# Mutational analysis of a minibinder against invasion protein IalB

A phenylalanine in a loop of invasion protein IalB, close in sequence to a tyrosine, an aspartate and a methionine, marked the site approached by an 84-residue minibinder.

Target sequence: MKVELKVDAAMTRLMIALLISCLPATGVLAEWAMRPPKAGDDNGSAVVQNAEGHRLKIGCGNGGSIAISLTPDTRPADLKFVGDGAVIYFRVDGGRPLQMPATCGTQGCYQDFMLGGEPWPISQMRAITSALRVGSSVDVLLGGKIMSRFDLSGSSAALSELEARTQCDGL

Starting binder: MLYKVRFQKGFSKPKTFIVDVSDLDDFKAKSKAHLENEEGYVVNEISASIIETKDGPKYSAKAIVKKSPDDEDNYLVILILEPL

Here is the predicted structure of the unmutated complex.
């Protein structure tokens, strides 16, 4: 009698837990989402996550600053030494790769807005975001190897919503 | 010796501060301290090196920071040591 009640509840919780565990791939729908600026915070972003849990983030802050990051540290094992002075390429649908200088570390790779003391042009960042709007998938490359890959479904909508909520133009 | 440090988070407007720097390790330590104490950032990583510029070699530091302990996002901050 008491054991039967516990078995029924345990079976239900186990079945729900198994179903939840069997759906780790729901994040692989790779839907782009806009994260609005928080109250008192000027940092909005458009983000996508892939099946491996990698995140590509297009960040925008006050003054229209654009920053791209890839998290966590997705560098191929034999390229983990490439840190300061990294050059990352975005290749949408097998097209012309678009370069981005980066600083990579244990928390990921972050777009570098200066190279050799010289500013990196925002027009190069706009070229990347423009390509991300119109494609189906993007490869993120370091040293000719894929660091990560993302589905671009919903990218244009998320980037347009980010523009509407921030001071970034030309995303 | 007294120097000006110019620093920038992303493409935001650069800021400056004045600091006495004796060598590269000292520059790194004082850069970290300024980001933590004056900007309120959490500095997760920082490295410093000598970079070649058109005006000759300069000390530079790159830091991965959170804007506050509650921030989910990290940012790259670049600092460059310049003459006053």
């Amino acid at each position: 009698m008491k054991v039967e009640l516990k078995v029924d509840a345990a079976m239900t919780r186990l079945m729900i837990a198994l179903l939840i565990s069997c759906l780790p791939a729901t994040g692989v729908l790779a839907e782009w989402a806009m994260r609005p600026p928080k109250a008192g915070d000027d940092n909005g972003s458009a983000v996508v996550q892939n099946a491996e849990g990698h995140r590509l983030k297009i960040g925008c802050g006050n003054g229209g600053s654009i920053a791209i990051s890839l998290t966590p540290d997705t560098r191929p094992a034999d390229l983990k030494f490439v840190g300061d002075g990294a050059v990352i390429y975005f290749r949408v649908d097998g097209g012309r790769p678009l370069q981005m200088p980066a600083t990579c570390g244990t928390q990921g790779c972050y777009q570098d807005f200066m190279l050799g003391g010289e500013p990196w042009p925002i027009s190069q960042m706009r070229a990347i975001t423009s390509a991300l709007r119109v494609g189906s998938s993007v490869d993120v490359l370091l040293g000719g190897k894929i660091m990560s890959r993302f589905d671009l479904s919903g990218s244009s909508a998320a980037l347009s919503e980010l523009e509407a909520r921030t001071q970034c133009d030309g995303l | 010796m007294l120097y000006k440090v110019r620093f920038q988070k992303g493409f935001s407007k650069p800021k400056t501060f004045i600091v006495d720097v004796s060598d590269l390790d000292d520059f790194k330590a004082k850069s970290k301290a300024h980001l933590e104490n004056e900007e309120g950032y959490v500095v997760n990583e920082i490295s410093a090196s000598i970079i070649e510029t058109k005006d000759g070699p300069k000390y530079s530091a790159k830091a991965i920071v959170k804007k506050s302990p509650d921030d989910e996002d990290n940012y790259l901050v670049i600092l460059i040591l310049e003459p006053l």

All structures were computed, and each mutant's effect was inferred from its predicted interface rather than measured.

In the starting model, binder residues Q8, F11 and I78 surrounded target F113, while binder I64 and N74 met target Y110. Each mutant was built from and compared with the parent sequence, the best binder to that point. All mutations were in the binder.

## The central strands and flanking loops

K62S with Y75F was predicted to be damaging. Binder K62 had formed salt bridges to target D84 and D112, whereas binder Y75 only grazed target N43. The mutant could not be placed reliably. Losing a long cationic side chain between acidic residues was a plausible cause.

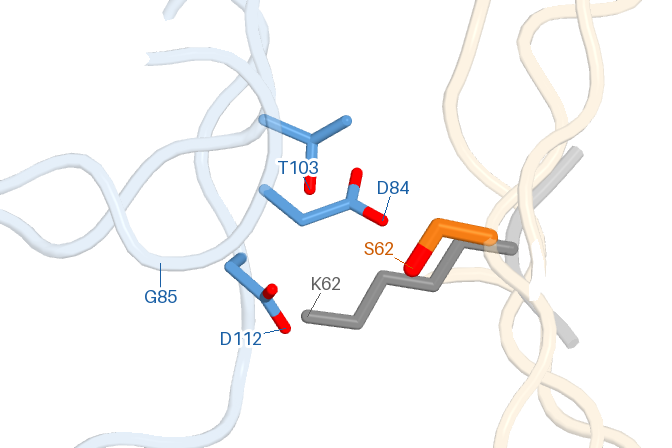
K62S, with the old side chain in gray, the new in orange, and target residues including D84 and D112 in blue. The close-ups each come from a single predicted structure, whose polar contacts are dashed; the text counts only contacts that most of the models share.

Predicted affinity decreased with R6Q and D73F. Binder R6 had scarcely reached target M114, but binder D73 had paired with target R35 and K57. No dependable complex emerged, though a bulky aromatic ring may have suited this basic patch poorly.

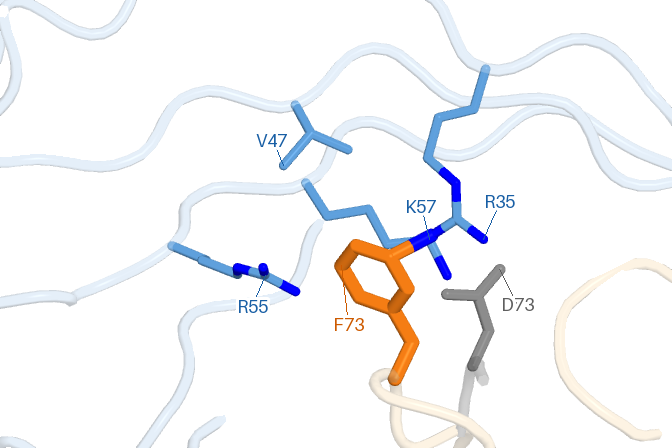
D73F beside target R35, R55 and K57.

E45S with L76S caused a large decrease in predicted affinity. Binder E45 had hydrogen-bonded to the side chain and backbone of target T106, and binder L76 had rested against target T103 and D112. Serine was probably too short for either role, although the mutant's placement was uncertain.

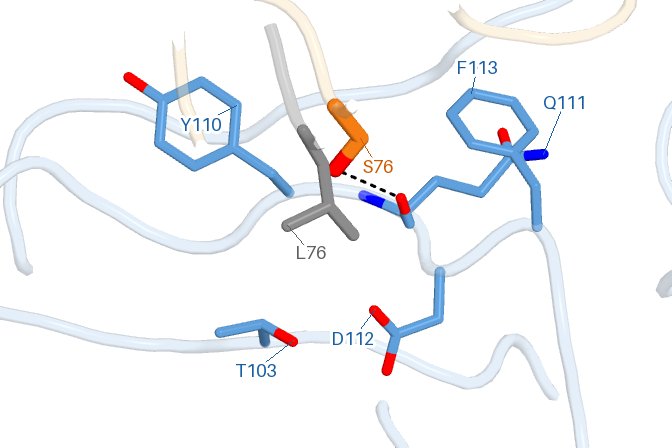
L76S among target T103, Y110, D112 and F113.

The N74F and I78V mutant was predicted to bind less well. Binder F74 still lay against target Q107 and Y110 but lacked the asparagine's hydrogen bonds to them. The shorter V78 kept target F113 and lost target M114. Either loss could have been responsible.

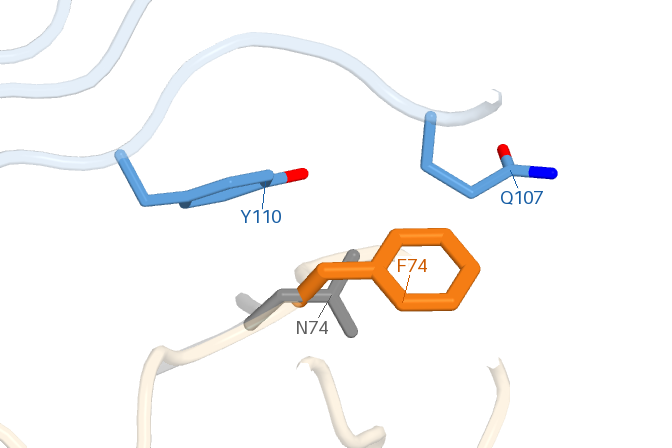
N74F next to target Q107 and Y110.

Combining D70N and E72V was predicted to be damaging and left the binding mode unresolved. Binder D70 had made no persistent contact, and binder E72 only brushed target K38. The contacts explained little, though reduced negative charge near a basic surface may have mattered.

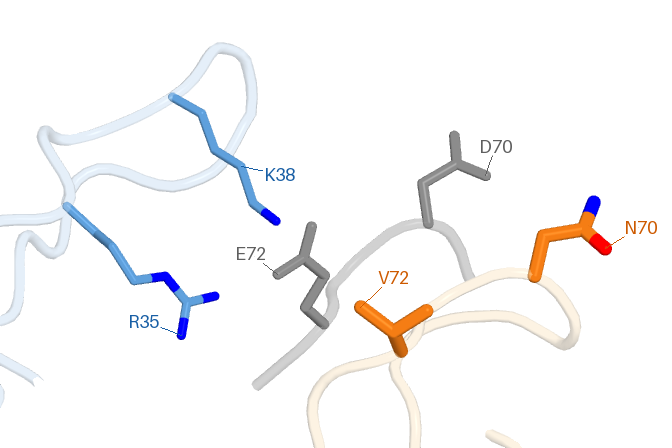
E72V and D70N with target R35 and K38.

## The surface around target F113 and Y110

G10Q with L79A was predicted to be advantageous, and this mutant became the parent sequence. Where glycine had hardly reached target F113, binder Q10 lay against both F113 and target A67, suggesting that it filled unused space. Binder position 79 made no lasting contact in either form. Elsewhere, binder S49 gained a hydrogen bond to target D84, and binder I51 met target G116.

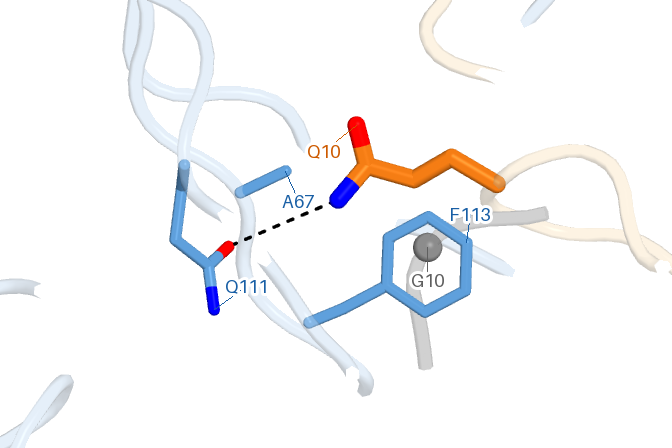
G10Q beside target A67, Q111 and F113.

Predicted affinity fell sharply when the reversion Q10G was paired with L84R. Glycine gave up the close fit against target A67 and F113, while binder position 84 remained off the interface. The binder shifted: its Q8 lost target F113, and its F11 moved from target G59 and C60 to F113.

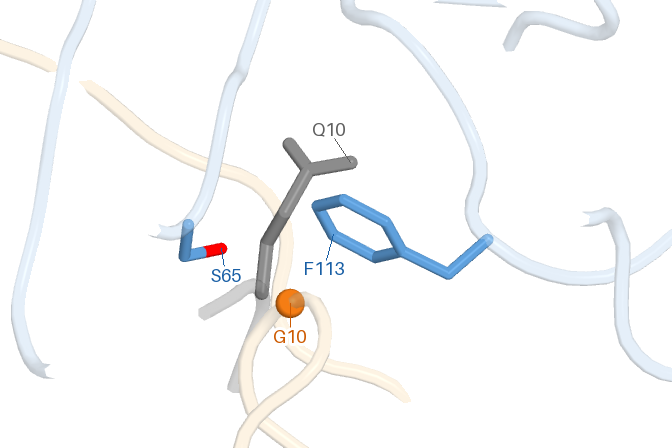
Q10G near target S65 and F113, with the old binder overlaid on the new pose.

Q10G with K62R also decreased predicted affinity. Binder R62 kept the salt bridge to target D112 and hydrogen-bonded to target T103, but no longer formed an ion pair with target D84. Binder Q8 and F11 lost the same contacts as in the preceding mutant. This repetition suggested that Q10 helped seat the loop, although it was never changed alone.

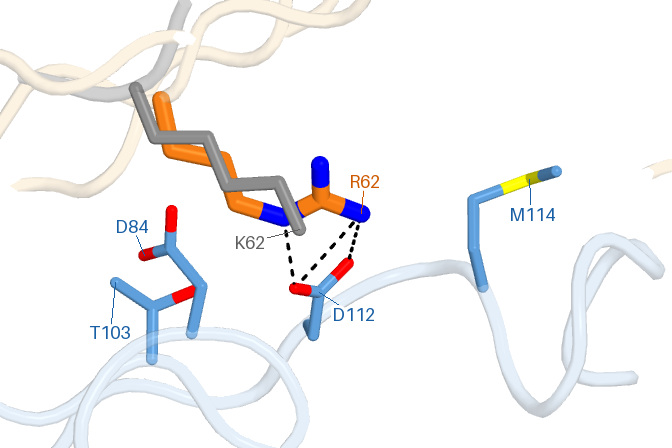
K62R among target D84, T103 and D112.

I64T with L76S was predicted to be severely damaging. Binder T64 retained target Y110 but lost target Q107. Binder S76 gained a hydrogen bond to the backbone of target Q111, yet gave up the leucine's contact with target F113. The new bond apparently could not compensate for the lost nonpolar surface.

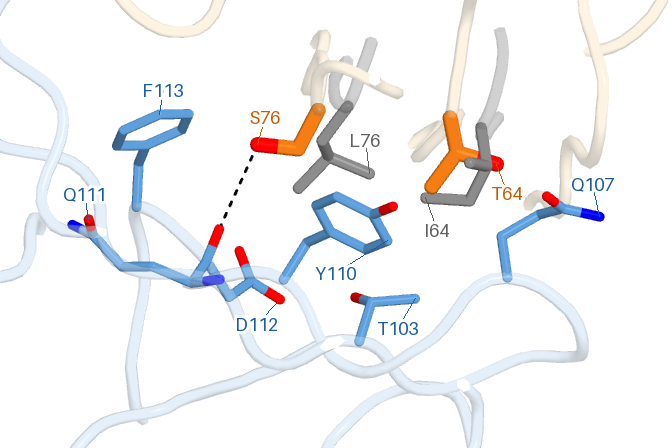
L76S and I64T with target Q107, Y110, Q111 and F113.

I64L and K67Q were predicted to be tolerated, without enough benefit to replace the parent sequence. Like isoleucine, binder L64 covered target Q107 and Y110, consistent with their similar size and hydrophobicity. Binder K67 had only skimmed target G40 and D41 in this parent, so it probably had little to lose.

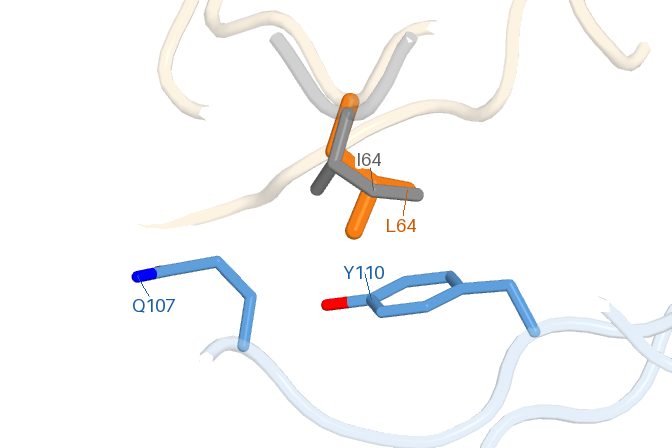
I64L against target Q107 and Y110.

Predicted affinity was essentially unchanged by R6L with F11N, and neither was kept. Binder position 6 stayed in marginal contact with target M114. The ring of binder F11 had covered target G59, C60, G61 and A67; asparagine kept G61 and formed a backbone-to-backbone hydrogen bond with target N62. That bond may have offset the smaller footprint.

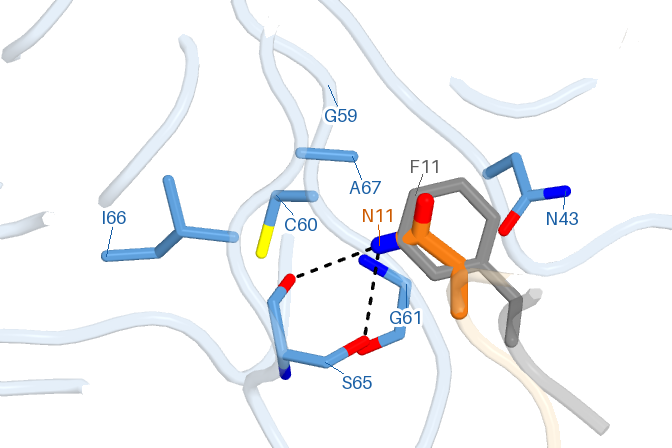
F11N near target G59, C60, G61 and A67.

## The charged rim

K54D with Y75K lowered predicted affinity. Binder position 54 lost its contact with target E118, as might be expected when an acid replaces a lysine beside a glutamate. Binder K75 found no stable partner, although the tyrosine had lightly touched target D42.

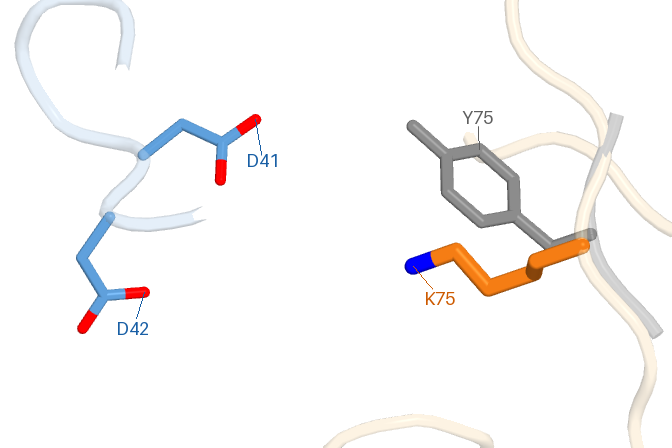
Y75K with target D41 and D42.

The R6K and L76D mutant was predicted to bind far more weakly and yielded no trustworthy arrangement. R6K was a conservative mutation at the fringe of the site. L76D replaced a leucine lying against target Y110 and F113, where burying a carboxylate would probably be costly.

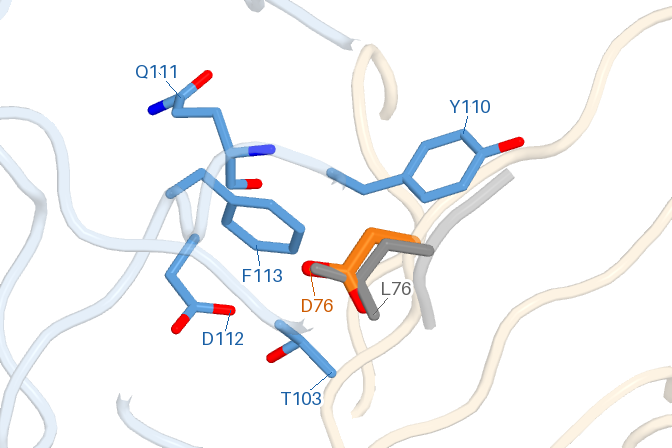
L76D among target Y110, D112 and F113.

A large decrease in predicted affinity followed T53V with D73N. Binder V53 preserved the contact with target G116. Binder N73 exchanged salt bridges to target R35, K38 and K57 for a hydrogen bond to K57. This was the more visible change, but the pairing did not establish it as the cause.

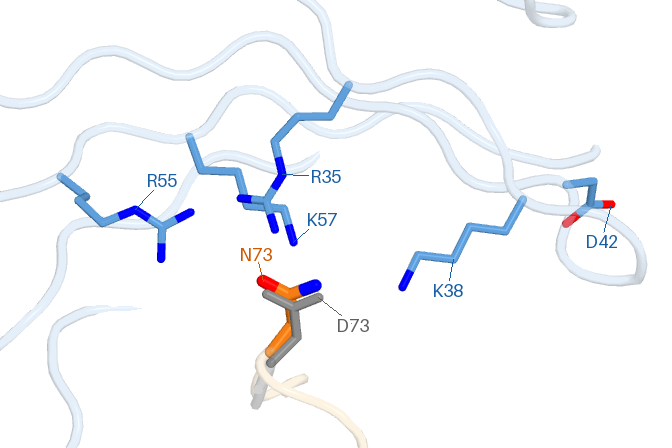
D73N beside target R35, K38 and K57.

V19A with D73S greatly increased predicted affinity and became the parent sequence. Binder position 19 had no regular target contact before or after, and binder S73 abandoned the salt bridges, merely grazing target K57. The contacts did not explain the gain. Because both serine and asparagine removed the charge, side-chain size or the accompanying mutations may have separated their outcomes.

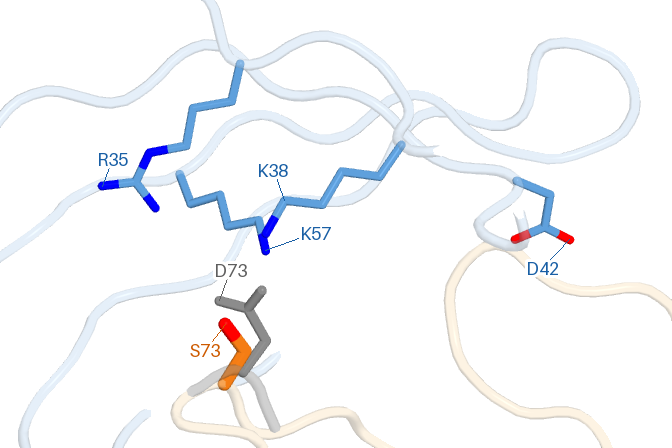
D73S beside target R35, K38, D42 and K57.

## The patch from target Q107 to D112

S12F with N74K was predicted to be highly damaging, and the binder's position could not be defined. Binder S12 had made only glancing contact with target D42 and N62. Binder N74 had hydrogen-bonded to target Q107 and leaned against target Y110, a fit that a longer, charged lysine might not reproduce.

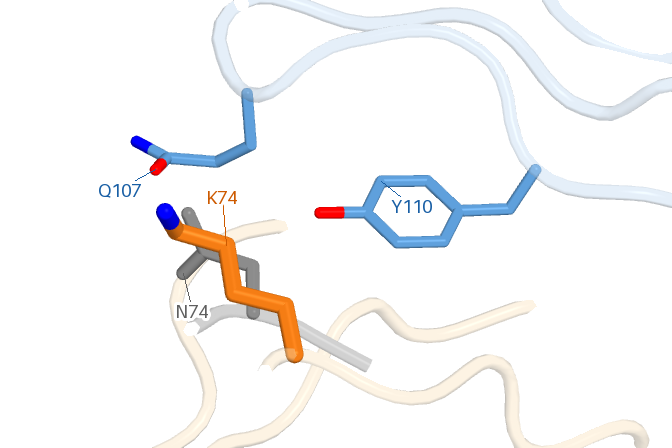
N74K next to target Q107 and Y110.

Predicted affinity dropped steeply with K62R and L76M. Binder R62 again kept the salt bridge to target D112 and lost the one to target D84. Binder M76 retained target T103 and F113 but exchanged target D112 for Y110. Charge and hydrophobicity were preserved, so side-chain shape probably mattered at one or both positions.

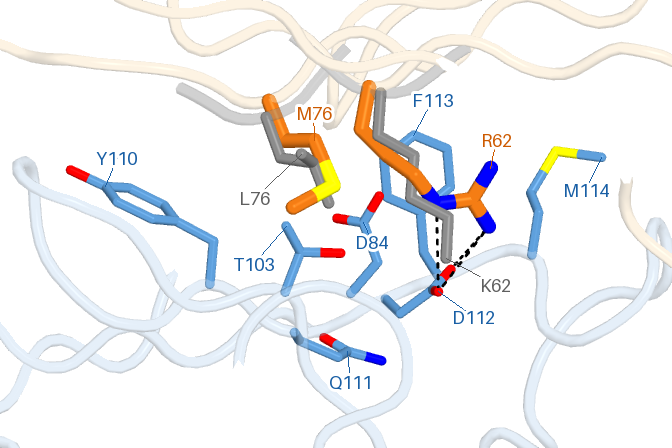
L76M and K62R with target D84, T103, Y110, D112 and F113.

## The interface as a whole

The best design carried G10Q, V19A, D73S and L79A, and its predicted affinity was far higher than that of the starting binder.

Final binder: MLYKVRFQKQFSKPKTFIADVSDLDDFKAKSKAHLENEEGYVVNEISASIIETKDGPKYSAKAIVKKSPDDESNYLVIAILEPL

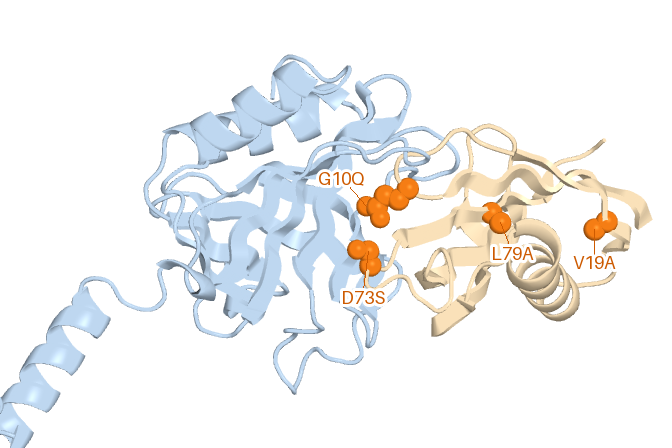
The final complex, with the target in pale blue, the binder in pale orange and side chains differing from the start as orange spheres.

In this confidently modelled complex, target Y110 and F113 were central. The predictions favored branched hydrophobic binder residues against them: isoleucine or leucine at 64, leucine at 76 and isoleucine at 78, with Q8 and Q10 also flanking target F113. Around this core, they favored binder K62 between target D84 and D112, binder E45 and N74 hydrogen-bonding to target T106 and Q107 respectively, and binder K54 opposite target E118. Binder positions 11 and 67 appeared more permissive, and a small serine at 73, together with A19, was preferred to the salt-bridging aspartate.

The predictions disfavored binders with serine, aspartate or methionine at 76, glycine at 10, serine or arginine at 62, an acid at 54, phenylalanine or asparagine at 73, or larger side chains at 74. Because every mutant carried two mutations, these preferences remained inferences about individual positions.